# Nanobody side chains at the ComFB interface

The target was competence protein ComFB from Bacillales, possibly just one domain of it.

Target sequence: MEREYTNVMEEIVVTWVQVLMSGMEYQTFCSCGKCKNDIITLSLNNLPNYYVTTEEGRKRIFGNLNTEENRKWINKRIINAIHVVGQYPKH

Starting nanobody, numbered sequentially along the chain: EVQLVESGGGLVQAGGSLRLFCAASGFTLSRSTMAWLRQAPGKRREWVALIFRYGYTYYADSVKDRFTISRDNAKNTVSLQMNSLKPEDTAIYFCARIGPNGDDLWGQGTQVTVSS

Predicted complex (target, then binder):
């Protein structure tokens, strides 16, 4: 029985925040749980939502968002959020 | 209990090739986002390759066109084919499952040493 909906953009953003924060370029920024949550939240508030209720819908939307063009577009907003939170940590 | 176990590391000459393996137990790899990361002595960990659910892959610029991440659903493993290895590729290589709630799962790592 299917009783939930999920935002595909959230899964993508959480993944890239974890990956990018592990990269050499951003290793000097705070990576505590609070700072990561602030980065994720700021990123999601500046990106479109894609809610789905089925696995078929999730796969289709996920594939559409995980192109190189969309990756660059999404990552640019995540990187901006990393810099904003990194300059003004609230922890 | 869920686990990730890396293998296939070793000593290799510059210009050589090596294939790393990551075996998962307790969960199905095909439904997970998996990554390879590495940590050189005295440096912070850096990502190397990523394979999303549904098979989409991405690579760090430093390894693009030399490394290939792939998944074997029958064996429940992820592998990293590393070609044209350089001394700067020397590191402990970690396999990771990236969790949707920040509950990442890590292996213990396997050493790769590239001699000049």
């Amino acid at each position: 029985m299917e009783r939930e909906y999920t935002n595909v953009m959230e899964e993508i953003v959480v993944t890239w925040v974890q990956v990018l924060m592990s990269g050499m370029e951003y290793q000097t920024f705070c990576s505590c749980g609070k700072c990561k949550n602030d980065i994720i939240t700021l990123s999601l508030n500046n990106l479109p939502n894609y809610y789905v209720t089925t696995e078929e819908g999730r796969k289709r939307i996920f594939g559409n968002l995980n192109t190189e063009e969309n990756r660059k577009w999404i990552n640019k907003r995540i990187i901006n959020a990393i810099h904003v939170v990194g300059q003004y940590p609230k922890h | 209990e869920v686990q990730l176990v890396e293998s296939g590391g070793g000593l290799v000459q510059a210009g050589g090739s090596l294939r790393l393996f990551c075996a998962a137990s307790g969960f199905t790899l095909s439904r997970s986002t998996m990554a390879w990361l590495r940590q050189a002595p005295g440096k912070r960990r850096e990502w190397v390759a990523l394979i999303f659910r549904y098979g989409y892959t991405y690579y760090a610029d430093s390894v693009k066109d030399r490394f290939t991440i792939s998944r074997d659903n029958a064996k429940n493993t992820v592998s990293l084919q590393m070609n044209s290895l350089k001394p700067e590729d020397t590191a402990i290589y970690f396999c990771a499952r990236i969790g949707p709630n920040g509950d990442d799962l890590w292996g213990q790592g396997t050493q790769v040493t590239v001699s000049s």

None of these binders was made or assayed, so every structure and binding effect below is a prediction.

## CDR2 and the target's W16 and F62

The sequence containing L50I, Y58D and G99L was predicted to bind about as tightly as the start, which remained the parent sequence. In CDR2, I50 kept the target's W16 but lost T15, while D58 traded the tyrosine's contact with W16 for a salt bridge to R71. L99 in CDR3 only grazed the target. Gains and losses may have cancelled.

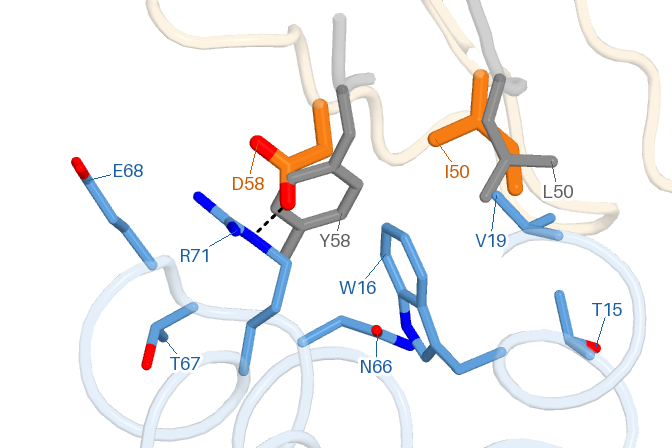
Y58D and L50I near target T15, W16 and R71, with old side chains gray, new ones orange and target residues blue. Throughout, dashed lines are the polar contacts of just the one model drawn; the description keeps to bonds found in a majority of the models.

F52S, Y58A and P100I left the binder's predicted hold far looser and were dropped. No reliable bound structure emerged. F52 had rested on the target's T15 and F62, and Y58 on its W16 and R71, so shrinking both rings plausibly removed much of the binding surface.

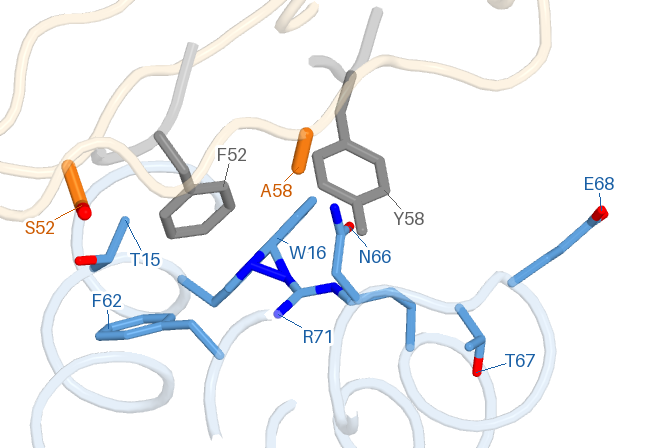
F52S and Y58A near target T15, W16, F62 and R71.

Under the F52W, R53Y and Y58N variant, the modelled interaction was strongly favored, and this became the parent sequence. The larger ring of W52 added the target's I12 and W16 to T15 and F62. Y53 gave up arginine's salt bridge to target E11, but replaced a like-charge approach to target R58 with a hydrogen bond. N58 stayed against the target's W16 and R71 and hydrogen-bonded to N66. Any of the three could have contributed.

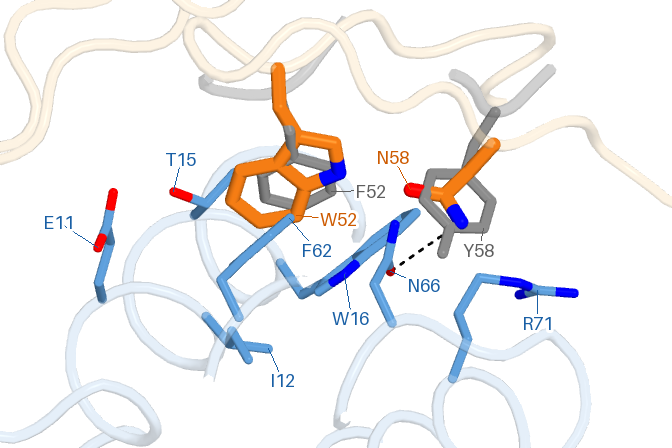
F52W and Y58N near target I12, T15, W16, F62, N66 and R71.

Swapping in L50S, W52Y and Y54E gave a much weaker predicted binder with no trustworthy placement, so the parent stayed. L50 and W52 had both touched the target's W16, while Y54 had hydrogen-bonded to its E11 and R58 and lain against K59 and F62. Smaller, more polar replacements probably covered this surface poorly.

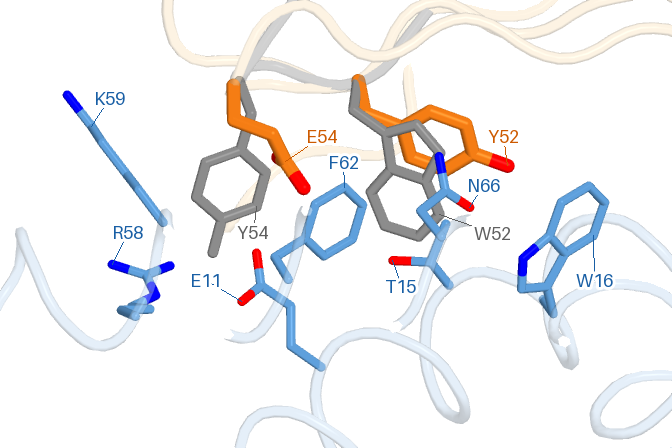
W52Y and Y54E, overlaid on the earlier design's pose, near target E11, W16, R58 and F62.

According to the prediction, the Y56H, Y59F and D104N variant bound much like the parent, and it was not kept. H56 still met the target's F62 but lost G63, F59 stayed peripheral, and N104 lost the aspartate's hydrogen bond to target Q18. Those contacts seemed dispensable in this combination.

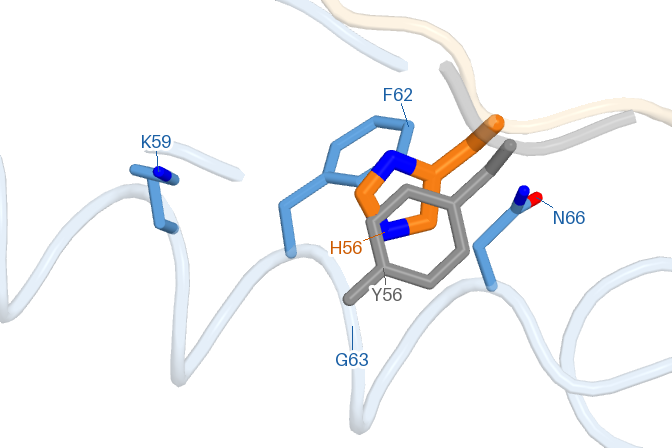
Y56H near target F62 and G63.

## From CDR3 at Q18 across to CDR2

With G102L in place, predicted binding rose, and the swap entered the parent sequence. Glycine had only skimmed the target, whereas leucine settled against its Q18, K36 and I40. The backbones of binder D103 and D104 also hydrogen-bonded to Q18, replacing D104's earlier bond. This swap came alone, so the gain was its own, probably from covering exposed nonpolar surface.

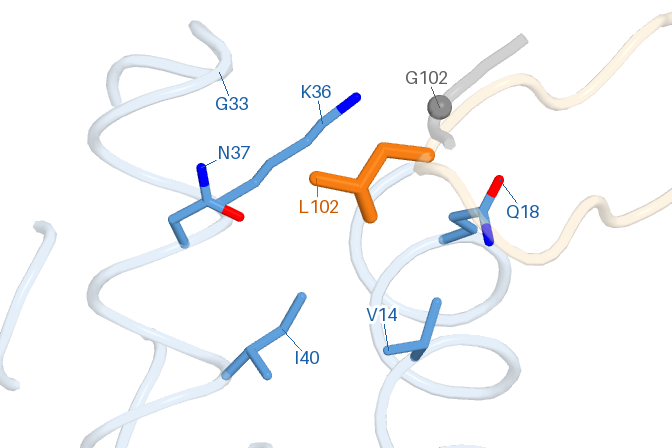
G102L near target Q18, K36 and I40.

The sequence containing W52Q, Y54W and N58Y was predicted to bind far more loosely and was discarded. Its position on the target was unresolved. Glutamine could hardly have matched W52's broad nonpolar face, and tyrosine displaced the asparagine that had bonded to target N66, but the causes could not be separated.

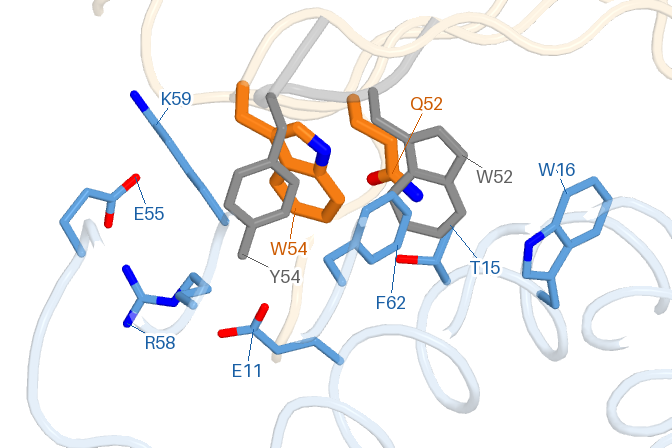
Y54W and W52Q near target E11, W16, R58 and F62.

T33S, Y53E and Y54P left the computed hold much looser, so the parent stood. S33 in CDR1 remained marginal, and E53 gained a salt bridge to target R58. P54, however, touched only that arginine, losing tyrosine's hydrogen bonds and its contact with target F62. The binder's W47 and D61 also lost the target's R71 and K72, suggesting that proline may have disturbed the wider fit.

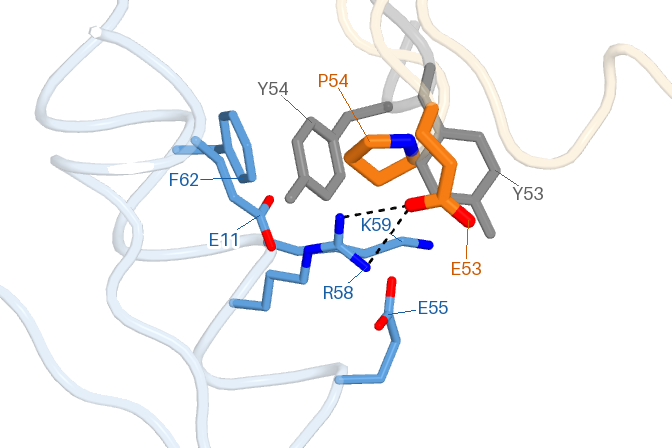
Y54P and Y53E near target E11, R58 and F62.

## Around the target's E11, R58 and F62

Under the Y53H, P100R and D103N variant, the predicted interaction was essentially unaffected, and nothing was carried forward. H53 gained a hydrogen bond to target E11, but R100 brought positive charge near target R58. N103 kept the bond to target Q18, as suited a contact made through the backbone.

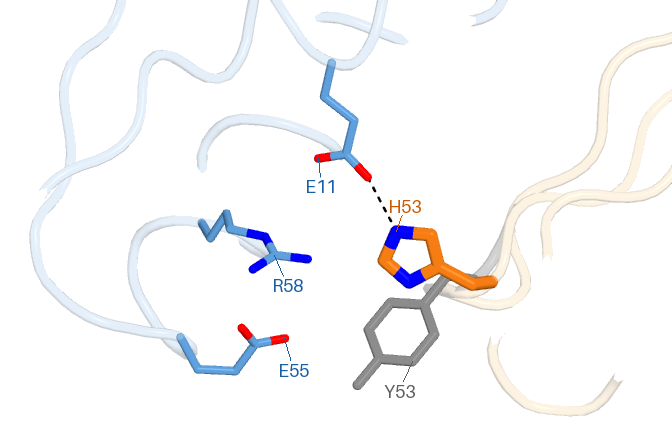
Y53H near target E11, E55 and R58.

Swapping in P100R alone gave a binder predicted to behave about like the parent, which was retained. Proline had scarcely reached the target's V14. Arginine formed a salt bridge with its E11 but also approached its R58, so attraction and repulsion may have offset each other.

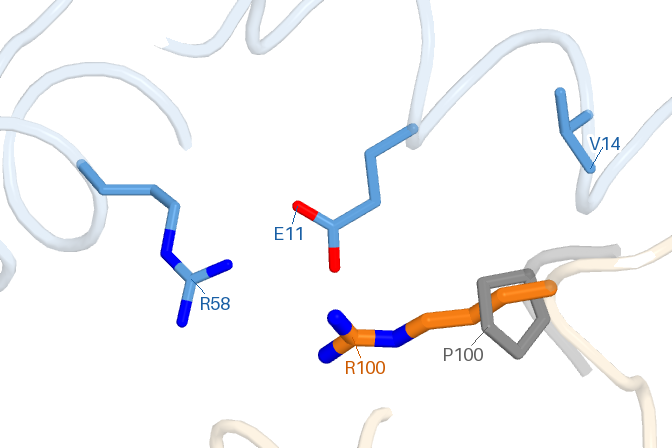
P100R near target E11, V14 and R58.

According to the prediction, the W52E, Y54L and Y56R variant bound far worse than the parent, and it was set aside. No dependable complex was found. All three original rings had touched the target's F62, and putting charges in two of their places probably suited that greasy surface badly.

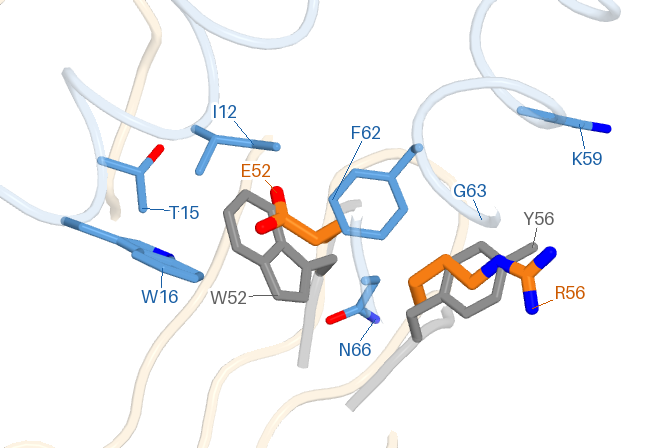
W52E and Y56R near target W16, F62 and G63.

## The loops and their flanking positions

With Y54T, L102F and D104Y in place, predicted binding fell, and the parent was kept. T54 retained only the target's F62, although binder Y53 took over contact with E11. F102 reached the same residues as leucine. Y104 lay against the target's Q18 and S22 and hydrogen-bonded to S22, but the backbone bonds from binder positions 103 and 104 to Q18 disappeared. The bulkier rings may have shifted CDR3.

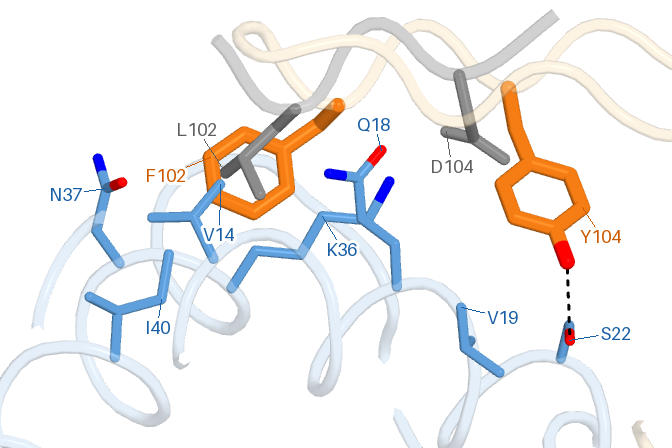
L102F and D104Y near target Q18, S22, K36 and I40.

The sequence containing M34V was predicted to bind with about the same tightness and was not adopted. Neither side chain at this CDR1 position made steady contact with the target.

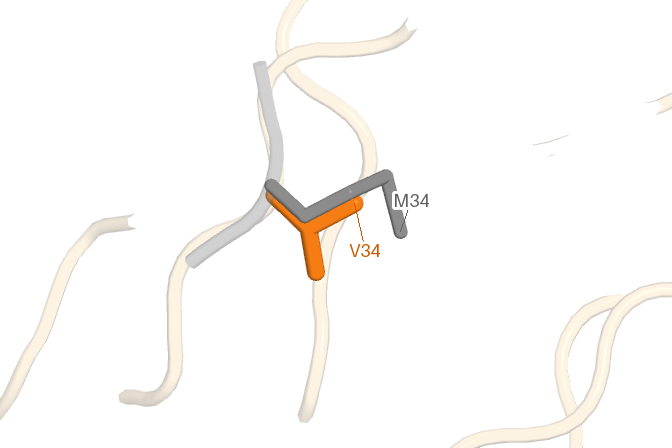
M34V, with no target residue close enough to be drawn.

Y54N, P100R and D104I left the predicted hold tighter, and all three entered the parent sequence. N54 kept only the target's F62, while binder Y53 gained a hydrogen bond and close contact with E11. I104 traded a backbone bond for a snug fit against target Q18, and R100 merely brushed V14. P100R alone had been neutral, which pointed toward the other two swaps. Y54T had produced a similar rearrangement in a variant that fared worse, so that shift alone did not explain the gain.

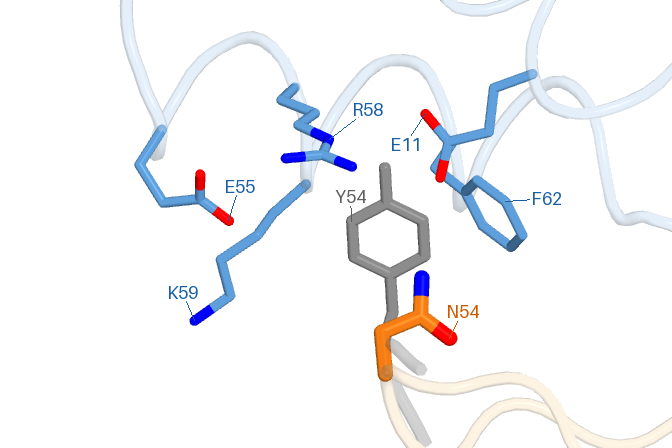
Y54N near target E11, R58 and F62.

Under the Y53W, Y56I and R100N variant, the modelled interaction was strongly disfavored, and the parent stayed. W53 lay along the target's R58, K59 and F62 but lost tyrosine's hydrogen bonds to E11 and R58. I56 lost target G63, and N100 remained marginal. The binder's W47, L50 and D61 lost contacts too, hinting at a broader misfit.

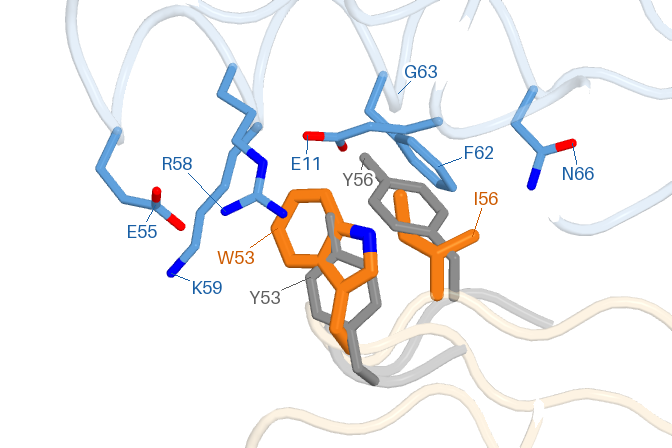
Y53W and Y56I near target E11, R58, F62 and G63.

Swapping in N58L, G99L and L102S produced a much weaker predicted binder, which was not kept. L58 touched the same target residues but could not hydrogen-bond to N66, and L99 preserved the backbone bond to target Q18. S102 bonded to Q18 through its backbone but lost leucine's contact with the target's K36 and I40. Given the earlier gain from G102L, that loss probably mattered.

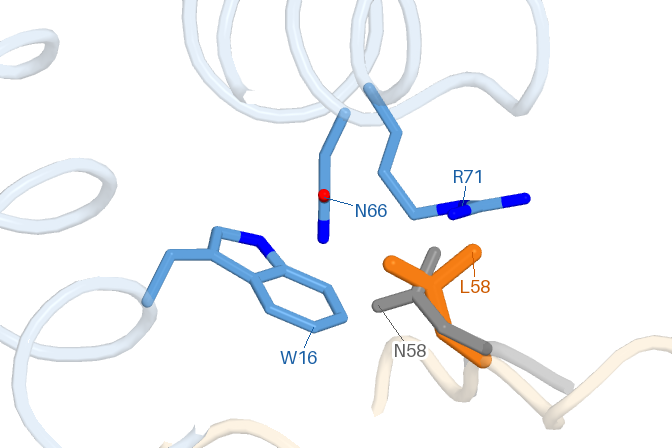
N58L near target W16, N66 and R71.

## What the predictions favor on ComFB

The best design carried F52W, R53Y, Y54N, Y58N, P100R, G102L and D104I. It was predicted to bind far better than the start, with a confidently modelled interface.

Final sequence: EVQLVESGGGLVQAGGSLRLFCAASGFTLSRSTMAWLRQAPGKRREWVALIWYNGYTNYADSVKDRFTISRDNAKNTVSLQMNSLKPEDTAIYFCARIGRNLDILWGQGTQVTVSS

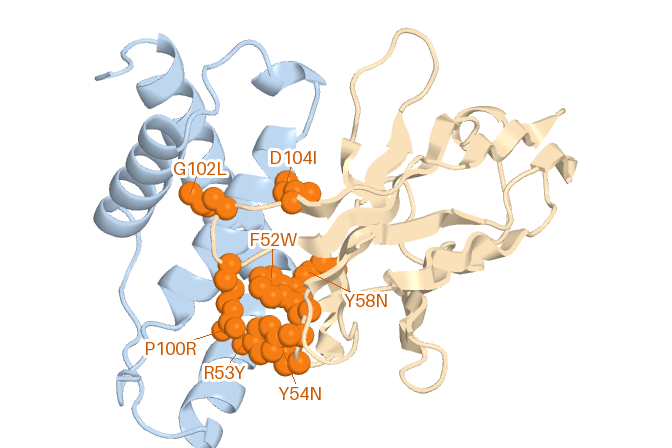
The whole final complex, with the target pale blue, the binder pale orange and side chains that differ from the start as orange spheres.

The predictions favored a broad nonpolar ring at binder position 52, with tryptophan spanning the target's I12, T15, W16 and F62, supported by the binder's W47, L50 and Y56. Around it they favored neutral hydrogen bonders: Y53 between the target's E11 and R58, and N58 beside its N66. Position 54 did not need a ring, since asparagine served. These preferences all came from combined swaps.

The clearest single preference was leucine at binder position 102, against the target's Q18, K36 and I40. Nearby, the favored design had I98 and I104 resting on target Q18, with CDR3 backbone hydrogen bonds to the same residue.

The changes to avoid appeared to be polar or charged replacements at position 52, including tyrosine, along with shrinking L102 or disturbing the CDR3 backbone at Q18. New salt bridges to the target's E11, R58 or R71 never came with a predicted gain.